# Designing a minibinder against a RimJ/RimL family N-acetyltransferase

The target is a RimJ/RimL family protein N-acetyltransferase from Alphaproteobacteria.

Target sequence: MHRSAEIIVTPRLILRSLASADIQVLYDHVLSDAAVMAAALFGGPMSFSQSIRFIDRSFDNGSGKRGLGVLVERDTQQVVGFAGLLQCAALGKPDFELGFVLRRSAWGRGYATEIGRGQLHYGFHVLGLPRILALASPKNNASIAVLKKIGMDFHSNVLDAQRGDRLVYAARRPL

Starting binder sequence: SELARLARFALRKGFSADITLEVLVDNYKELFGDPSEELIEELKEFIREQAKLLPEMSDEEWDREFDEEFERIMRRHR

Co-folded model of the target and the binder:
């Protein structure tokens, strides 16, 4: 596990650090897929060059603490997407936002809810974050439903020049 | 620089010099427009040489020398 450190483990999923072999899989099944990327990232798929840049900038290559990681189904060891806690300044101060993107074959299995809960627990109890945000398009009802289901509450709207309105959901560390 | 970091990342992940050059040129175009043929050839030679050196040097040493020479190349074509 030295190269692919496990970050979060749930009953069916592992979130782990990126390995070199994952890059092609993420491109082939997630980042280049128009349907997967339409609601999640800038409304469209990435080219291979854009994917390399995105992964380089956004994935945690071995620290295992923060940033995006590779989401794997435990039973099959298949890569099903990516998720993680990213630095976020949407509210004008340093925060973290949770994110998750699943390949099409993994939809409808409750995986988004499962890793969303895992990320809240990890962020609050392992990283000690006082609150966690999540941003969603107002048109992405499935994502909004997941955020509500994992216990996040609507906080505010923010306007993104490229992607339009984004809803901000928040959860605070329980006491 | 961001472009230097990207090229180093691709080489470390095991992508060939040719694929690494393609990624670098595509991202260069987004920032600066089309590179000259002279710049492309110089980057090609540079990336091939750096790929050979990668297993022979420490990570810190390779990173520093990569970035220094990369920036020299970029300055020559500014």

All structures and binding outcomes here are computed predictions, not measurements.

## Round 1: L6K

Problem: L6, in the binder's first helix, rests against target I52 and R53. Assume L6K is introduced. Is binding predicted to drop?

Solution: Yes, it is predicted to drop sharply, and the starting design remains the parent sequence, on which the next change is made. The variant has no reliable placement on the target. Lysine probably fits poorly because it brings a positive charge beside nonpolar I52 and positive R53.

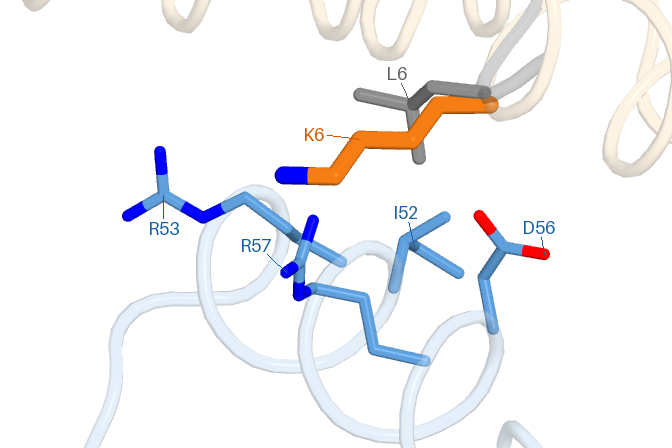
L6K laid onto the parent's pose, with the old side chain gray, the new one orange, and target I52, R53, D56 and R57 blue. Dashes in these pictures mark polar contacts in a single prediction; the description keeps to bonds found in a majority of the models.

## Round 2: K13H

Problem: K13, also in the binder's first helix, touches target S20 and I23. Does K13H compromise predicted binding relative to the parent sequence?

Solution: No, it is a large predicted improvement, and K13H is carried forward. Histidine keeps both contacts and adds a hydrogen bond to S20, while binder F9 now reaches target L18. The compact ring likely suits this spot by combining packing with a well-placed polar atom.

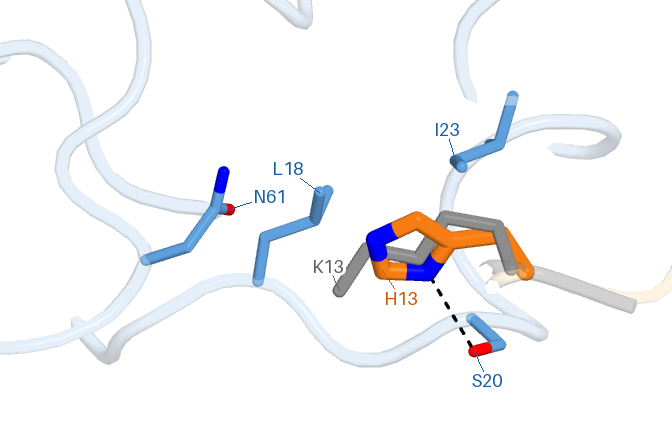
K13H with target L18, S20, I23 and N61.

## Round 3: E65Q

Problem: E65, in the binder's fourth helix, makes no lasting contact with the target. Does E65Q undermine what the parent sequence does well?

Solution: No, it is predicted to keep pace, and the parent sequence retains E65. Glutamine makes no lasting contact either, which probably explains why removing this charge matters so little.

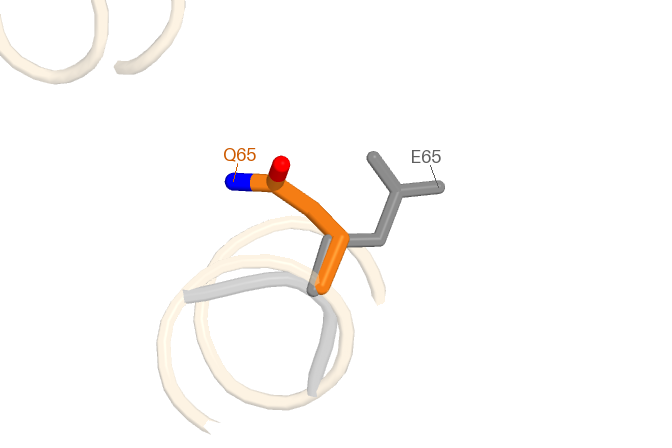
E65Q, with no target residue near enough to draw.

## Round 4: F9A

Problem: F9, in the binder's first helix, nestles among target L18, I23, I52, I55 and D56. Compared with the parent sequence, does the F9A version have improved predicted binding?

Solution: No, predicted binding declines steeply, so F9 stays. No dependable bound arrangement emerges. Alanine's lone methyl group presumably leaves empty the largely nonpolar space that the ring fills.

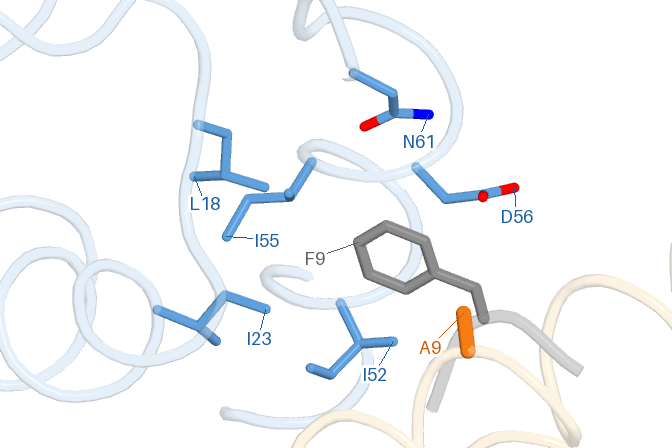
F9A with target L18, I23, I52, I55, D56 and N61.

## Round 5: F9M

Problem: F9M puts a long, flexible, nonpolar side chain in place of the same binder ring. What is it predicted to do to the interaction?

Solution: It greatly loosens the predicted interaction and is set aside. The binder's position becomes uncertain, so no new contacts can be described. The result suggests that nonpolar character is not enough here without the ring's broad, rigid shape.

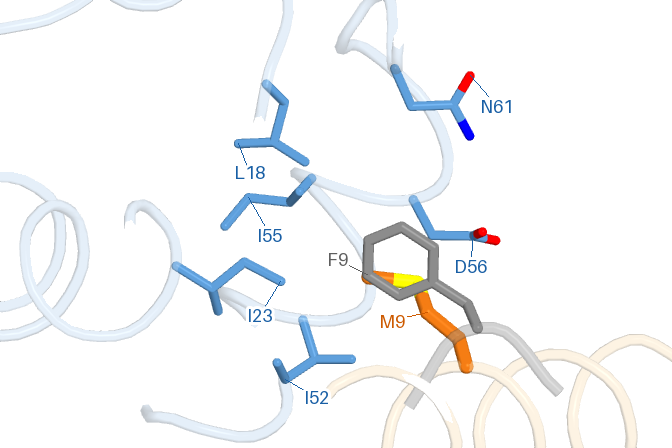
F9M with target L18, I23, I52, I55, D56 and N61.

## Round 6: H13F

Problem: Binder H13 lies against target S20 and I23 and hydrogen bonds to S20. Up, down or flat: where does H13F send predicted binding?

Solution: Down, by a wide margin, and H13 is kept. The variant cannot be placed with confidence. Phenylalanine is aromatic too, but it is larger and cannot form the hydrogen bond, so histidine's polarity or smaller size probably matters.

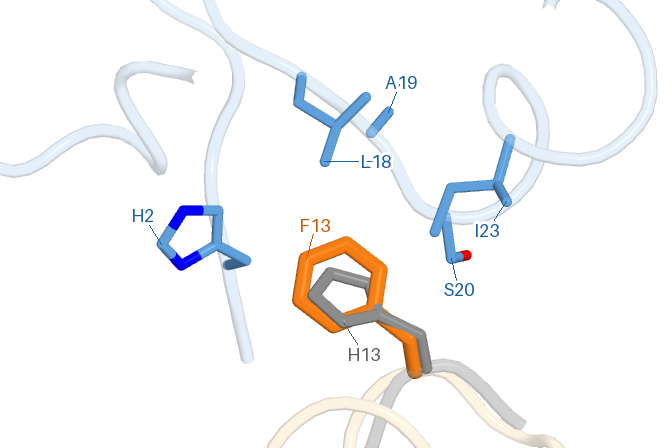
H13F with target H2, L18, A19, S20 and I23.

## Round 7: N27E

Problem: N27, in the binder's second helix, hydrogen bonds to target R53. Suppose N27E is made. Is binding predicted to drop?

Solution: Yes, it is predicted to drop, and the parent sequence stands. Glutamate lies against R53 and forms salt bridges with target R53 and R57. Elsewhere, binder V23 loses contact with target F48, and binder R5 sits near the like charge of R57. These shifts may cost more than the salt bridges return.

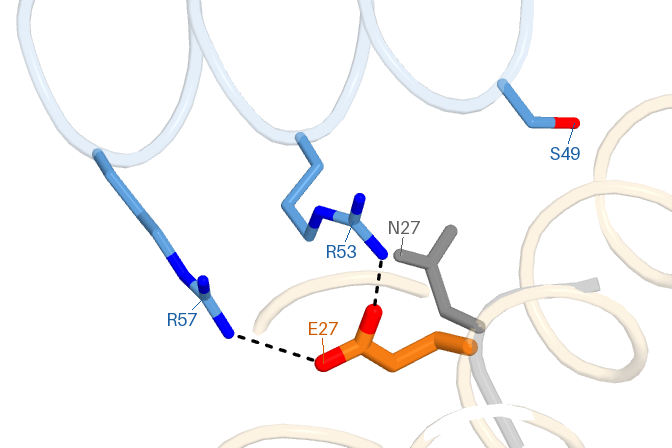
N27E with target S49, R53 and R57.

## Round 8: F9L

Problem: F9L substitutes a branched side chain for the binder ring that touches target L18, I23, I52, I55 and D56. Does it compromise predicted binding?

Solution: Yes, predicted binding suffers severely, and F9 remains. The modelled complex has no trustworthy arrangement. Leucine is hydrophobic and favors helices, but it likely lacks the reach and flat face needed to span these residues.

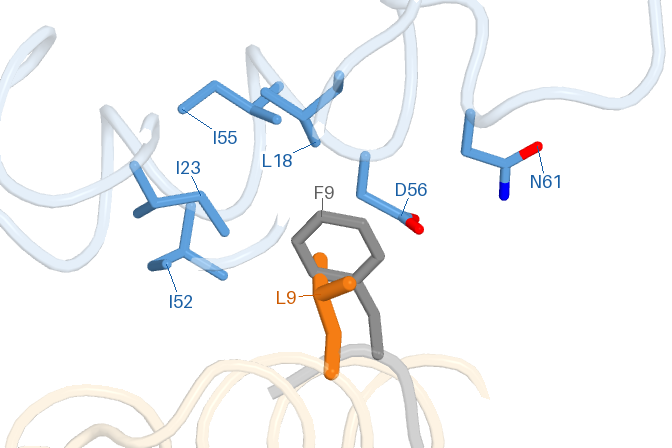
F9L with target L18, I23, I52, I55, D56 and N61.

## Round 9: R5L

Problem: R5, in the binder's first helix, leans on target D56, forming a salt bridge to its side chain and a hydrogen bond to its backbone. Does R5L undermine what the parent sequence achieves?

Solution: Yes, it badly undermines predicted binding and is discarded. Where the variant would sit is unclear. Leucine can make neither polar interaction, and a greasy group beside a charged aspartate is probably a poor substitute.

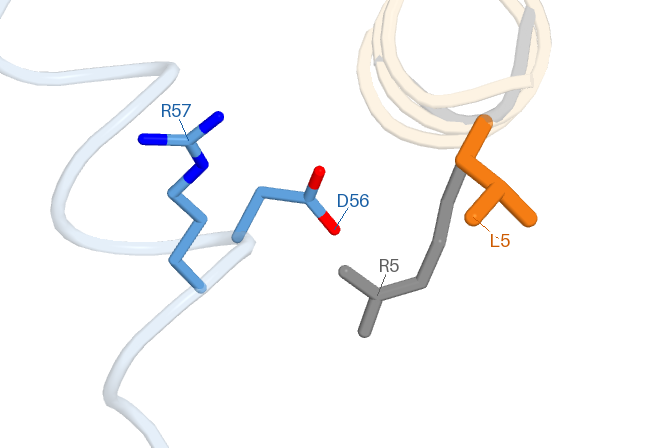
R5L with target D56 and R57.

## Round 10: V23T

Problem: V23, in the binder's second helix, fits against target F48, S49 and I52. Is the V23T version predicted to bind better than the parent sequence?

Solution: No, predicted binding falls a long way, so V23 stays. No convincing complex is found. Threonine has nearly valine's shape, which points to polarity as the likely cause: a hydroxyl is costly to bury against F48 and I52.

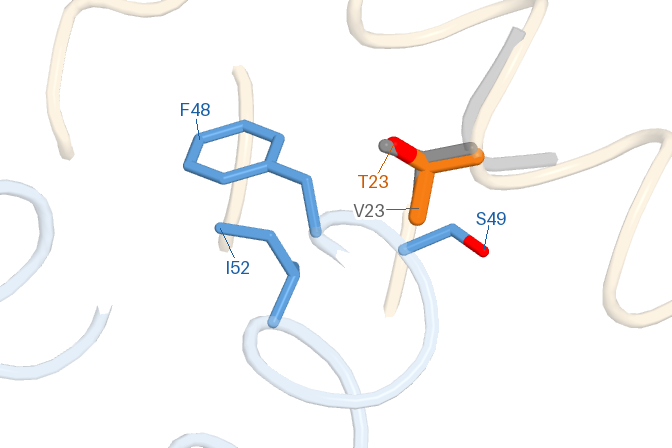
V23T with target F48, S49 and I52.

## Round 11: I19K

Problem: I19, in the binder's second helix, only grazes target F48. Say what I19K does to the predicted interaction.

Solution: It tightens the predicted interaction, and I19K joins K13H in the parent sequence. Lysine makes fuller contact with F48. Its long hydrocarbon stem can plausibly lie along the ring while its charged tip stays in water.

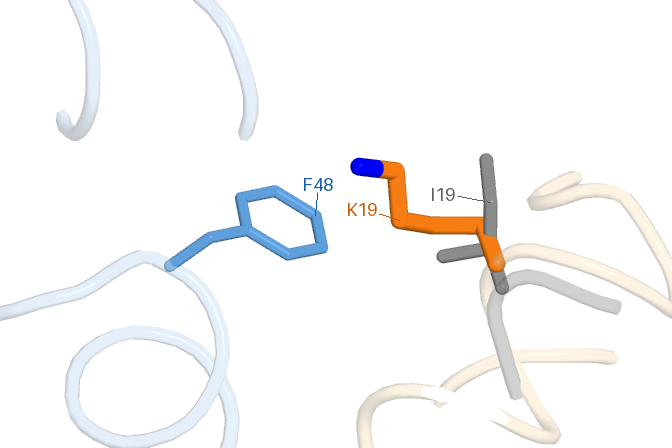
I19K with target F48.

## Round 12: D26K

Problem: D26, in the binder's second helix, touches target S49 and hydrogen bonds to it. Answer with up, down or flat: how does D26K affect predicted binding?

Solution: Far down, and D26 is retained. Lysine still touches S49, but the hydrogen bond is gone. A short acceptor seems to suit the serine, and reversing the charge may also be unfavorable on a target face that carries R53.

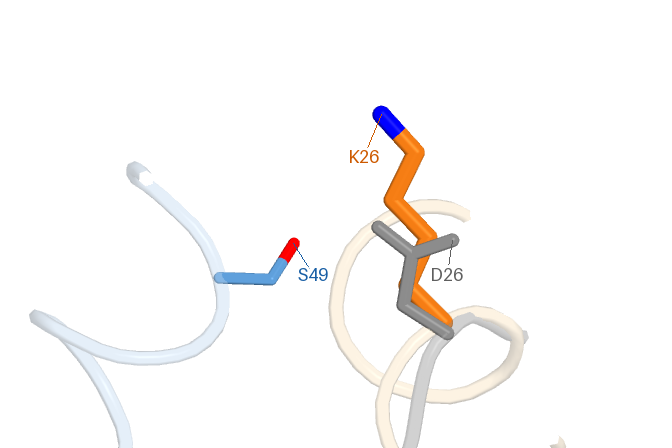
D26K with target S49.

## Round 13: R5A

Problem: Binder R5 holds target D56 through a salt bridge and a hydrogen bond to its backbone. Assume R5A is introduced. Is binding expected to drop?

Solution: Yes, it is expected to drop, and R5 stays. Alanine hardly reaches D56. Since both alanine and leucine fall short, arginine's polar interactions are the likely source of its value.

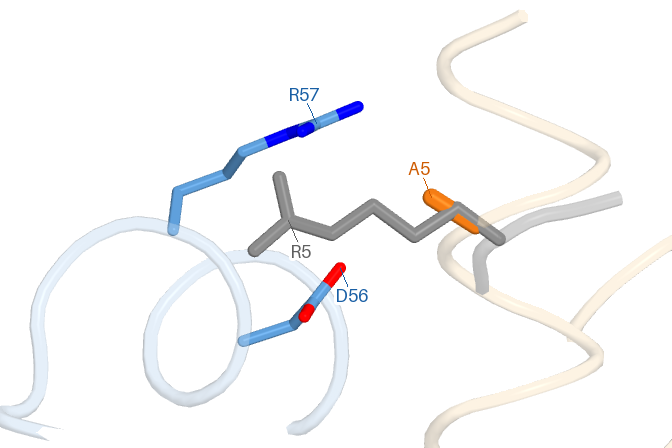
R5A with target D56 and R57.

## Round 14: N27V

Problem: In the current parent sequence, binder N27 rests against target R53 with no hydrogen bond. Does N27V compromise predicted binding?

Solution: No, it is a predicted improvement, and N27V is carried forward. Valine keeps the contact with R53, and binder L6 gains one with target D56. Given the glutamate result, this position may do better by packing against arginine's hydrocarbon stem than by pairing with its charge.

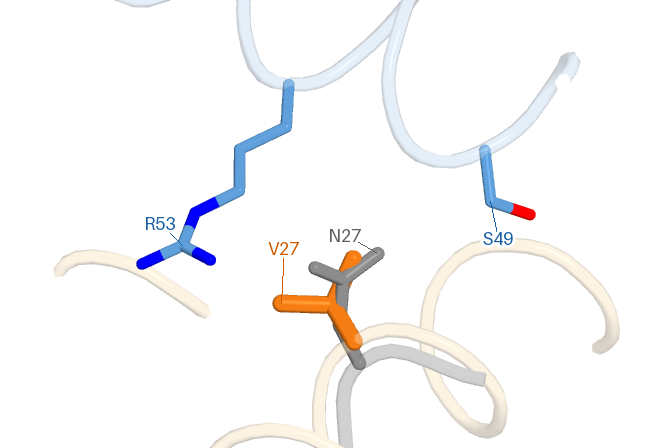
N27V with target S49 and R53.

## Round 15: F9M

Problem: With I19K and N27V now present, binder F9 still touches target L18, I23, I52, I55 and D56. Does F9M undermine what this parent sequence does well?

Solution: Yes, it strongly undermines predicted binding and is not kept. Methionine reaches I55 and D56 but loses L18, I23 and I52. Binder E2 gains a contact with target R53, apparently too little to offset the lost nonpolar packing.

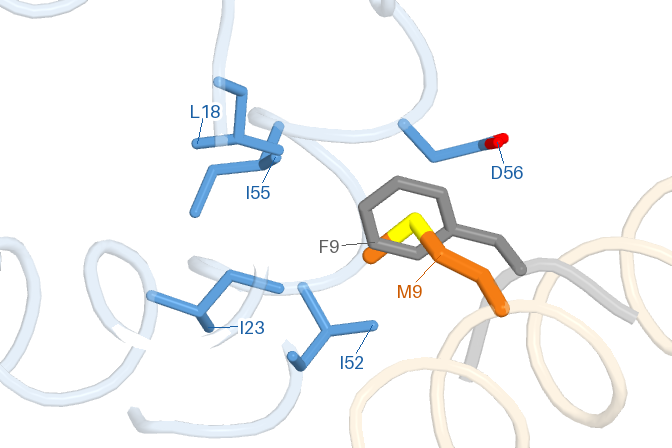
F9M with target L18, I23, I52, I55 and D56.

## The final design: K13H/I19K/N27V

The best design overall carries K13H/I19K/N27V and is predicted to bind far better than the starting design, with a confidently modelled interface.

Final binder sequence: SELARLARFALRHGFSADKTLEVLVDVYKELFGDPSEELIEELKEFIREQAKLLPEMSDEEWDREFDEEFERIMRRHR

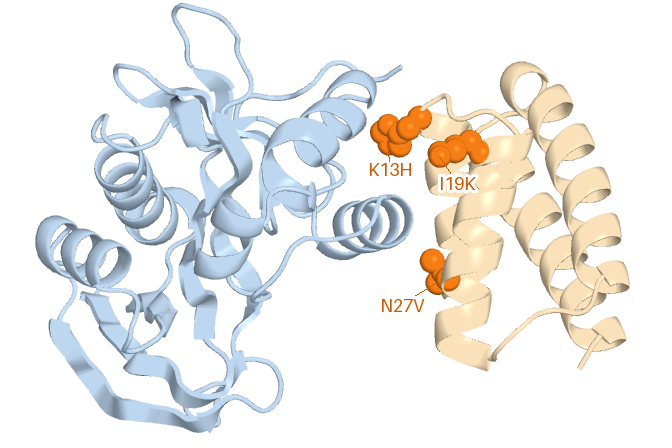
The whole final complex, with the target pale blue, the binder pale orange and the K13H/I19K/N27V side chains as orange spheres.

## What this target wants from a binder

The predictions favor a nonpolar center, where binder L6, F9, V23 and the loop residue F15 together cover target L18, I23, F48, I52 and I55. Position 9 prefers phenylalanine to alanine, leucine or methionine. Lysine at 6 and threonine at 23 are best avoided, while F15 is untested.

Around that center, the predictions favor specific polar partners: binder R5 for target D56, binder H13 for target S20, and binder D26 for target S49. Nonpolar replacements at 5 or 13 and a charge reversal at 26 all weaken predicted binding. Binder E2 and E30 form modelled salt bridges with target R53, and E2 also with target R57, though no change tests their worth.

Elsewhere, the predictions appear to reward side-chain packing, with lysine at binder position 19 against target F48 and valine at 27 against target R53. Glutamate at 27 is disfavored despite its salt bridges, so a new charge pair is best judged together with what happens across the rest of the interface.